# Shaping a minibinder against a DUF4298 domain-containing protein

The target, a DUF4298 domain-containing protein from Bacillota: MNQIERIMHMEKILNDGTEAVNNLQKALLNYLKVKEQIEELSDYYGSKIWFQDYEDERNDKLPKDLNRGVLSEDGINTLLIDDFELQQMIKAIQIQNINEQ

The starting minibinder, 74 residues long: MRKETFLDVMFAQMLRRYGEELSPEELEIFEELYRIYAAIVDSLSEREERKRIIKAGIEVLKRYLLGTIMAKER

The two are predicted to dock like this:
Amino acid sequence: MNQIERIMHMEKILNDGTEAVNNLQKALLNYLKVKEQIEELSDYYGSKIWFQDYEDERNDKLPKDLNRGVLSEDGINTLLIDDFELQQMIKAIQIQNINEQ
Amino acid sequence: MRKETFLDVMFAQMLRRYGEELSPEELEIFEELYRIYAAIVDSLSEREERKRIIKAGIEVLKRYLLGTIMAKER
């Protein structure tokens, strides 16, 4: 790799790396804003209150114009599974960074 | 060593919330339902297939609790 090729290669890495780091940082900051709210949703899911609300929906006791995706079969469940998988990915990245220094 | 799945997490949470409200017979069925779905998940390698079975297992456990505990509270 001659001098010009080396400089072009390193410039591409700098630009790609800068973009990737900035995008991930923005996404992580947004995620941190909602993380405690996701935990509140997790506490609601499968609670006695959630089961009561689920039953009331099935018995047509709730207003017809209420958005009620949280009472669907897959609504909360899908988010919590995806959040769990995201947490596992974050842990895997942290372990990799420690081992590689 | 077996990596924890969300099915395992939800099973443990449901036990903490409701384990003492289940009879010994109900608890045995609840645990067996979990073991069946956990074994299916452990037999699968594809991410999307595992996720689908994890969702199904959580739903079955949820419906069992609804049919036992919540029915008693009416």
């Amino acid at each position: 790799m001659n001098q010009i090729e080396r400089i072009m290669h390193m410039e591409k890495i700098l630009n790609d790396g800068t973009e990737a780091v900035n995008n991930l940082q923005k996404a992580l900051l947004n995620y941190l804003k909602v993380k405690e709210q996701i935990e509140e949703l997790s506490d609601y899911y499968g609670s006695k209150i959630w089961f009561q609300d689920y039953e009331d929906e099935r018995n047509d006791k709730l207003p017809k114009d209420l958005n009620r995706g949280v009472l669907s079969e897959d609504g909360i469940n899908t988010l919590l599974i995806d959040d769990f998988e995201l947490q596992q990915m974050i842990k895997a990245i942290q372990i990799q960074n420690i081992n590689e220094q | 060593m077996r990596k924890e799945t969300f099915l395992d997490v939800m099973f443990a949470q449901m036990l903490r919330r409701y384990g003492e409200e289940l009879s010994p017979e109900e608890l045995e069925i609840f645990e067996e339902l979990y073991r069946i779905y956990a074994a299916i998940v452990d037999s699968l390698s594809e991410r999307e297939e595992r996720k689908r079975i994890i969702k199904a297992g959580i739903e079955v456990l949820k419906r069992y609790l609804l049919g036992t505990i919540m029915a008693k509270e009416r």

The target site offers a hydrophobic patch (L80, I81, F84), an aromatic cluster (Y45, W50, F51, Y54), accessible backbone around G46, and an acidic stretch (E73, D74, D82, E85). The binder meets it with helices 1 and 3. All structures and binding outcomes here are computed, not measured. Each variant is built from and compared with the current lead, initially the starting design.

## 1. F6Y

Is the F6Y variant better, worse or a tie?

Prediction: A tie. In helix 1, either ring rests against target L80, I81 and F84. Tyrosine preserves the aromatic surface, and its hydroxyl brings no apparent advantage. The starting design remains the current lead.

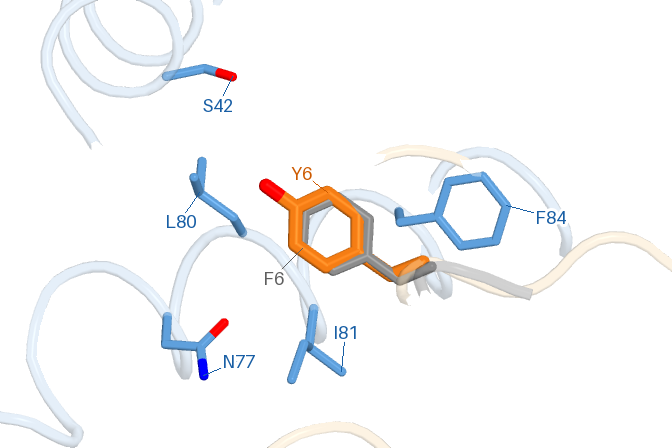
F6Y, with the old side chain gray, the new one orange, and target residues including L80, I81 and F84 blue. Throughout, dashed lines are the polar contacts of just the one model drawn; some don't hold up in repeat predictions, and the text doesn't count them.

## 2. E59R/M70F

Is E59R/M70F likely to harm binding?

Prediction: No, it is likely beneficial. Binder E59, in helix 3, holds a negative charge near target E73 and D74. Arginine instead lies against that glutamate and forms a salt bridge with the aspartate. Binder F70 touches target K48 and F51, as methionine does. Relief of charge repulsion is a plausible reason, but neither replacement is tested alone. Both enter the current lead.

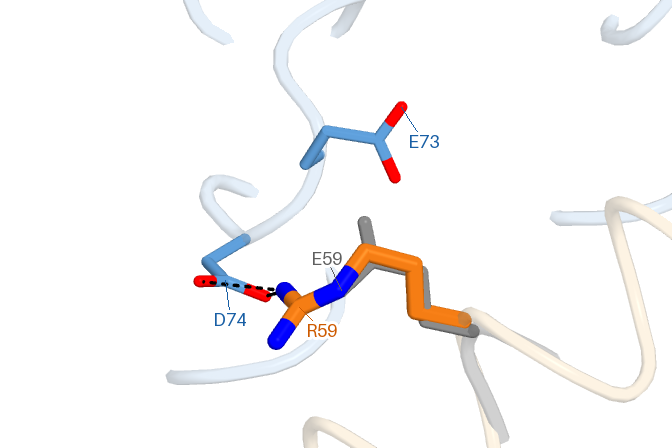
E59R beside target E73 and D74.

## 3. F6I/R17V

Does F6I/R17V impair binding to the target?

Prediction: Yes, severely. In the current lead, F6 covers the target's hydrophobic patch, while R17, further along helix 1, hydrogen-bonds to the backbone of target D43, Y45 and G46. The variant cannot be placed reliably, so its contacts are unknown. A valine side chain cannot make those bonds, and branched isoleucine may fit poorly, but their effects are not separated. Neither is kept.

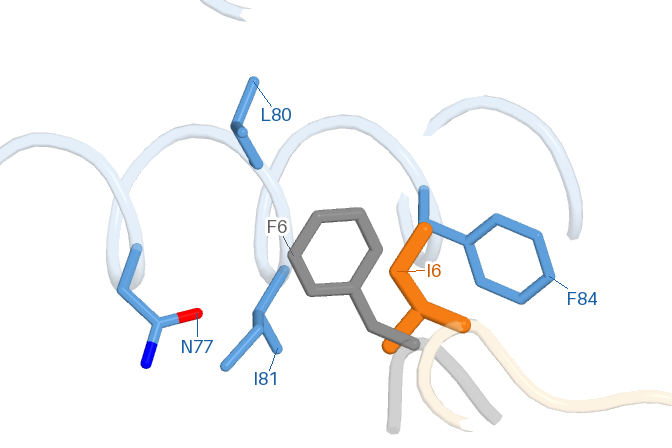
F6I with target N77, L80, I81 and F84.

## 4. K3Y

Which tag fits K3Y: better, worse or tie?

Prediction: Tie. Binder K3, in the loop before helix 1, leans on target Q88, whereas tyrosine finds no lasting partner. This peripheral contact seems dispensable. The current lead keeps K3.

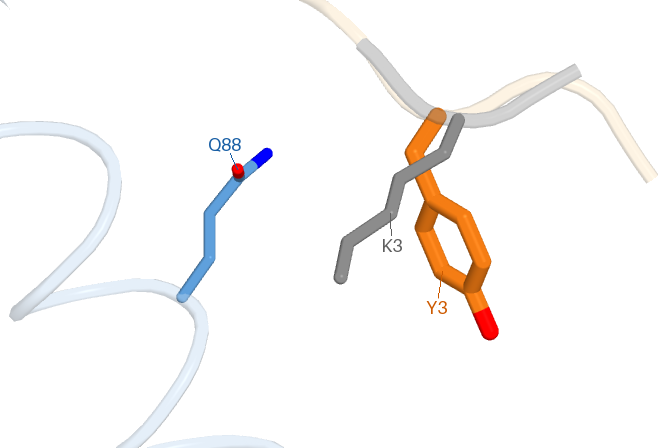
K3Y with target Q88.

## 5. E4L/Y18Q

Is E4L/Y18Q likely to hurt binding?

Prediction: Yes, it is likely harmful. Binder loop residue E4 touches target F84 and makes a backbone hydrogen bond with Q88; leucine only grazes F84. In helix 1, binder Y18 hydrogen-bonds to the backbone of target G46 and K48, which glutamine scarcely reaches.

Neighboring binder R17 also loses its bonds to target Y45 and G46, though it gains a salt bridge with D43. A loosened backbone network may explain the decline, but either replacement could contribute. Both are dropped.

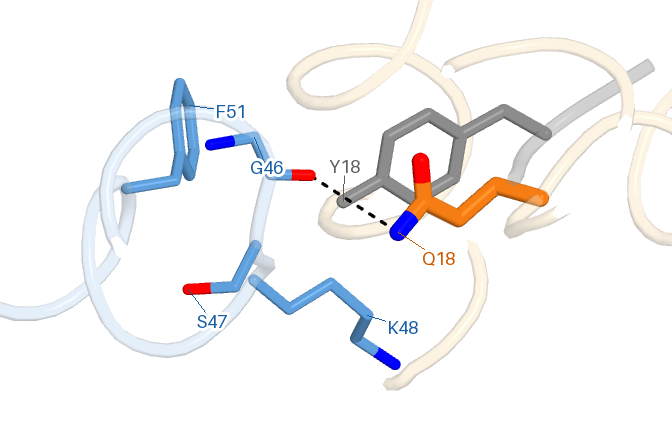
Y18Q near target G46, S47, K48 and F51.

## 6. V9M

Does V9M impair binding?

Prediction: No, binding is left intact. Valine and methionine both reach target F84 from helix 1, and the longer hydrophobic chain finds no additional partner. V9 stays.

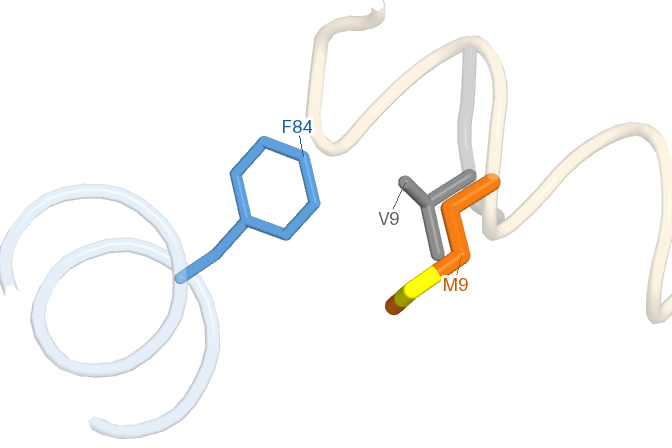
V9M beside target F84.

## 7. Y18H

Does Y18H come out better, worse or tied?

Prediction: Worse. Histidine retains the hydrogen bond to the target's G46 backbone but loses tyrosine's bonding and packing with target K48. Binder R17 also lets go of target G46. As with glutamine, the smaller side chain seems unable to span this stretch. The current lead keeps Y18.

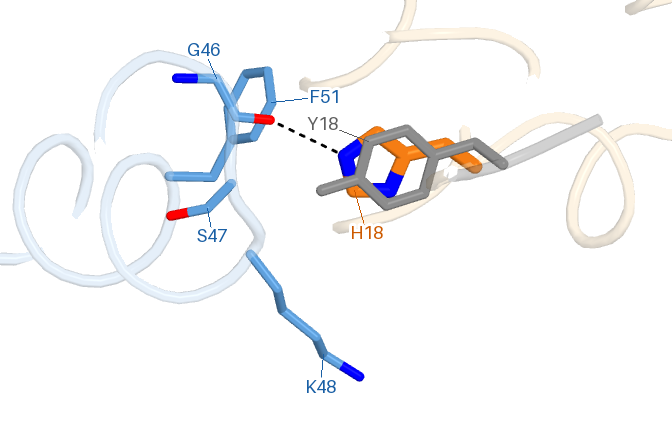
Y18H near target G46, S47, K48 and F51.

## 8. E21N/R47M

Is E21N/R47M likely to be harmful to binding?

Prediction: No, it is likely neutral. Binder E21 in helix 1 forms a salt bridge with target K48, and binder R47 in helix 3 pairs with target D82 and E85. Neither replacement maintains a target contact. These bridges may be worth little in competition with water, or a new one between binder K62 and target E73 may compensate. The pair is not adopted.

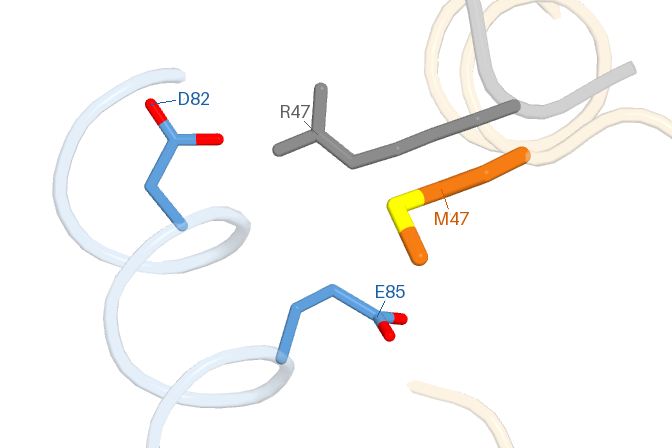
R47M with target D82 and E85.

## 9. F6L

Does F6L weaken binding?

Prediction: No, binding holds. Like phenylalanine, leucine nestles against target L80, I81 and F84. This suggests that the patch needs hydrophobic bulk, which need not be aromatic. F6 remains.

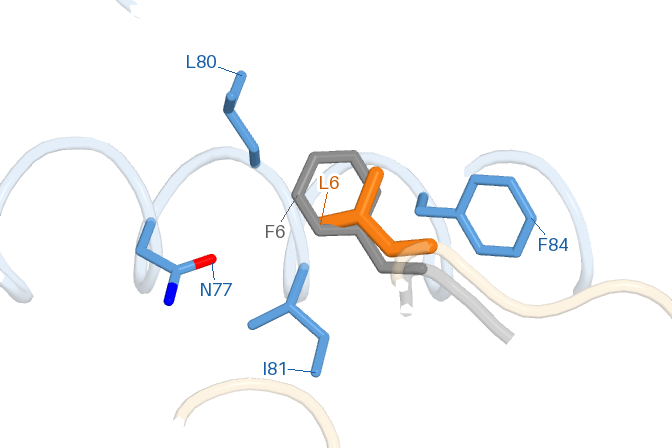
F6L with target N77, L80, I81 and F84.

## 10. Q13R

Is the Q13R variant better, worse or a tie?

Prediction: Better. Binder Q13, in helix 1, only brushes target S42 and Y45. Arginine hydrogen-bonds to both the side chain and backbone of that serine, so its longer reach and additional donors probably help. Elsewhere, binder K55 takes over from R59 in pairing with target D74. Q13R joins the current lead.

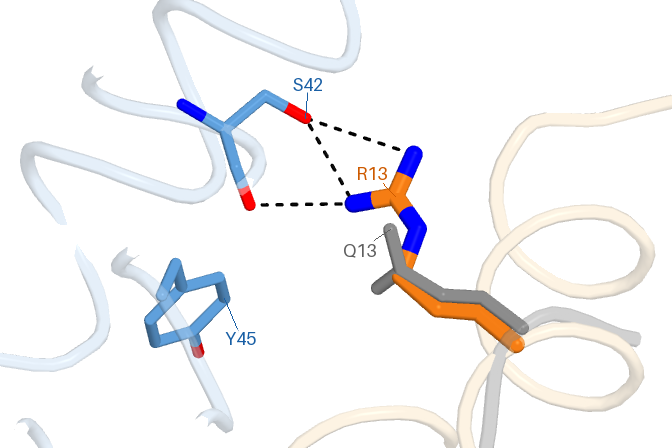
Q13R beside target S42 and Y45.

## 11. F6E

Is F6E likely to harm binding?

Prediction: Yes, it is likely very harmful. Glutamate still lies against target L80, I81 and F84, but touching the same residues does not mean suiting them. Phenylalanine, tyrosine and leucine all offer nonpolar surface, whereas a carboxylate probably pays heavily for shedding water here. Binder R47 also loses its salt bridge with target D82. F6 is retained.

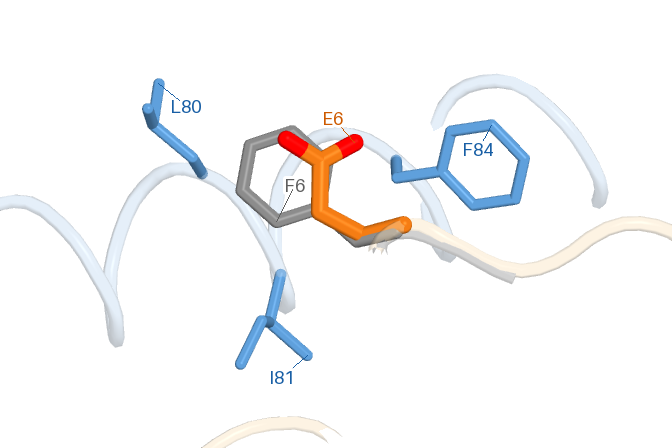
F6E with target L80, I81 and F84.

## 12. K62N

Does K62N impair binding to the target?

Prediction: No, it improves binding. Binder K62, in helix 3, runs along target W50 and F51 and forms a salt bridge with target E73. Asparagine gives up W50 and E73, keeps F51, and hydrogen-bonds to target Y45. An uncharged side chain may suit these aromatic surroundings better. K62N is carried forward.

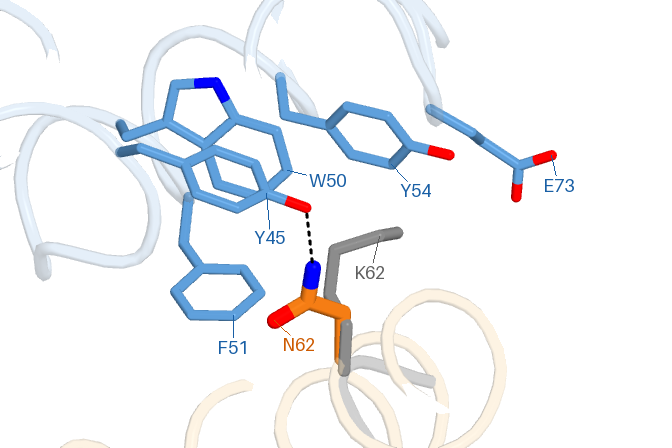
K62N among target Y45, W50, F51, Y54 and E73.

## 13. N62M

Which tag fits N62M: better, worse or tie?

Prediction: Tie. Methionine exchanges the hydrogen bond to target Y45 for broader packing across Y45, G46, W50 and F51. The bond is apparently replaceable, and what the two side chains share is a lack of charge. The current lead keeps N62.

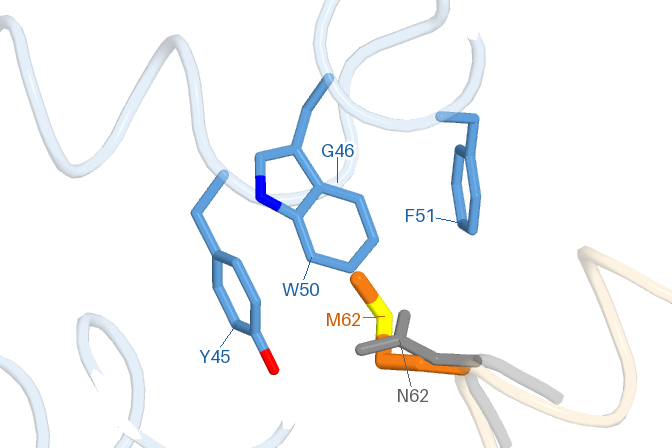
N62M among target Y45, G46, W50 and F51.

## 14. N62D

Is N62D likely to hurt binding?

Prediction: Yes, it is likely harmful. Aspartate preserves both the hydrogen bond to target Y45 and the contact with F51, so the contacts alone do not explain the loss. Since its shape nearly matches asparagine's, the likely cost is a negative charge beside the target's aromatic cluster and acidic E73. N62 stays.

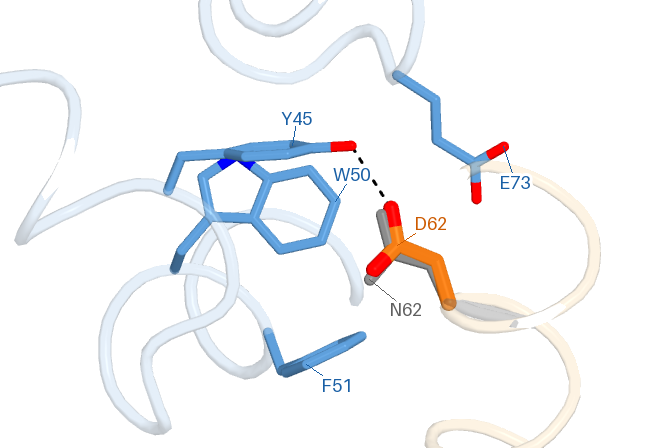
N62D among target Y45, W50, F51 and E73.

## 15. K51R/I58L

Does K51R/I58L weaken binding?

Prediction: No, binding is left intact. In helix 3, binder R51 keeps lysine's contact with target I81 and salt bridge with D82, and adds a bridge to E85. Binder L58, however, only skims target Y45 and N77, against which isoleucine sits more closely. The effects may cancel, or both may be small. Neither replacement is kept.

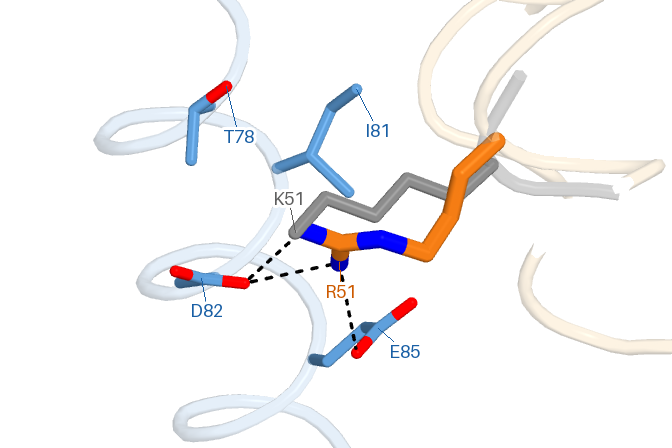
K51R near target T78, I81, D82 and E85.

## 16. R17F

Does R17F come out better, worse or tied?

Prediction: Worse. Binder R17 hydrogen-bonds to the backbone of target D43, Y45 and G46, while phenylalanine settles on nothing. This stretch appears to need hydrogen-bond donors, which a phenyl ring lacks. The same loss may account for part of the F6I/R17V result. R17 remains.

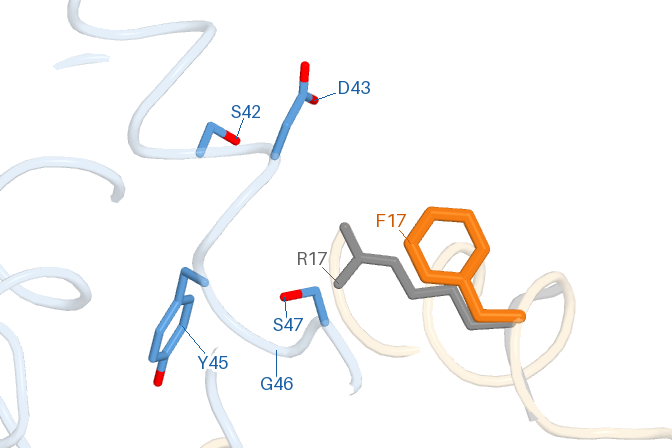
R17F near target S42, D43, Y45, G46 and S47.

## 17. R13Q/K51R

Is R13Q/K51R likely to be harmful to binding?

Prediction: No, it is likely neutral. Returning binder position 13 to glutamine removes the hydrogen bonds to target S42, while binder R51 adds packing and a salt bridge with target E85. Given the earlier gain from Q13R, compensation is plausible, although K51R is not tested alone. The current lead keeps R13 and K51.

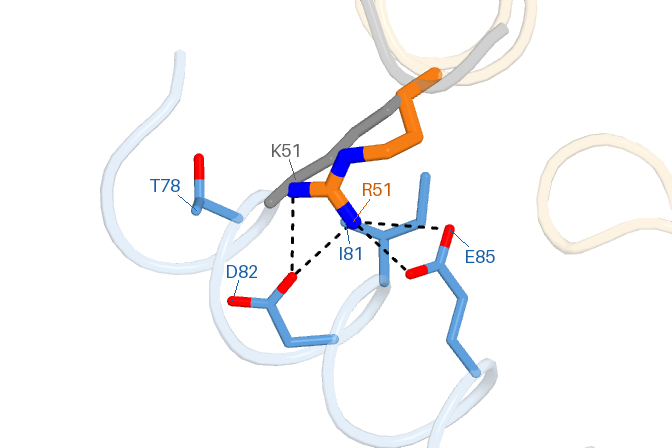
K51R with target T78, I81, D82 and E85.

## 18. N62R

Does N62R impair binding?

Prediction: Yes, binding is impaired. Arginine loses the hydrogen bond to target Y45 and adopts lysine's arrangement, lying along target W50 and F51 and pairing with target E73. Binder I58 and L66 also lose touch with target Y45 and E55, respectively. With lysine, aspartate and arginine all trailing asparagine, charge of either sign seems unwelcome here. N62 is retained.

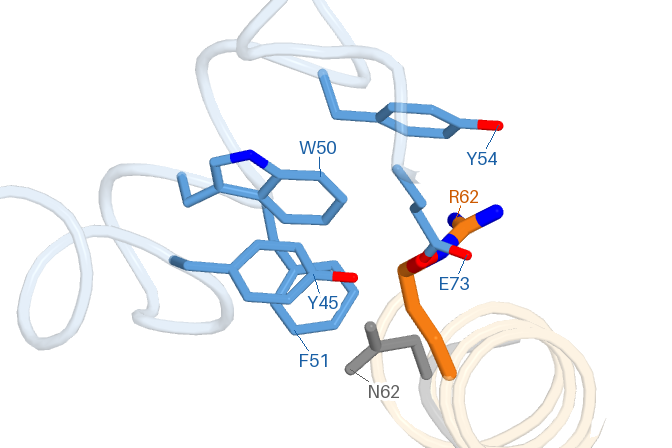
N62R among target Y45, W50, F51, Y54 and E73.

## The resulting design

The best design overall is the variant from trial 12: MRKETFLDVMFARMLRRYGEELSPEELEIFEELYRIYAAIVDSLSEREERKRIIKAGIRVLNRYLLGTIFAKER

It carries Q13R/E59R/K62N/M70F and is predicted to bind far better than the starting design, with moderate confidence in the modelled interface.

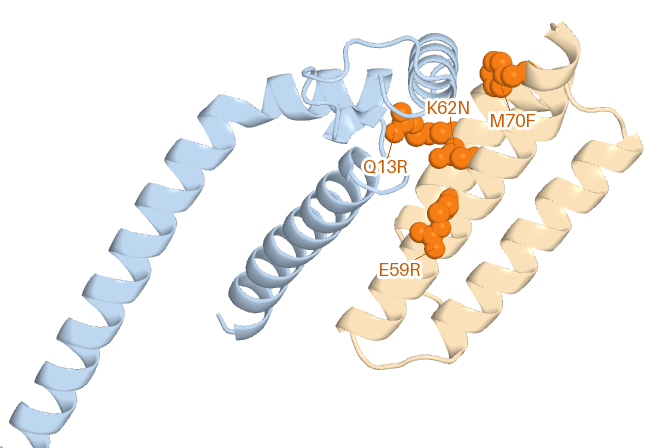
The final complex, with the target pale blue, the binder pale orange, and side chains that differ from the start as orange spheres.

## What this target wants from a binder

On binder helix 1, the predictions favor a sizeable hydrophobic side chain at position 6, facing target L80, I81 and F84. Phenylalanine, tyrosine and leucine serve about equally, while glutamate is very costly. They also favor long hydrogen-bonding side chains along target S42 to K48. Binder R17 and Y18 have the clearest support, as every variant replacing either falls behind. Binder R13 helps as a single replacement, though reversing it alongside K51R makes little difference.

On helix 3, the predictions favor uncharged asparagine or methionine at position 62, against the target's aromatic cluster. They also favor binder R59 and F70 as a pair, the first beside target E73 and D74 and the second against target K48 and F51.

Variants that add or remove salt bridges at binder positions 21, 47 and 51 show little net change in predicted binding. The changes to avoid, by these predictions, are an acid at position 6, charge of either sign at 62, and side chains at 17 or 18 that give up hydrogen bonds to the target's backbone.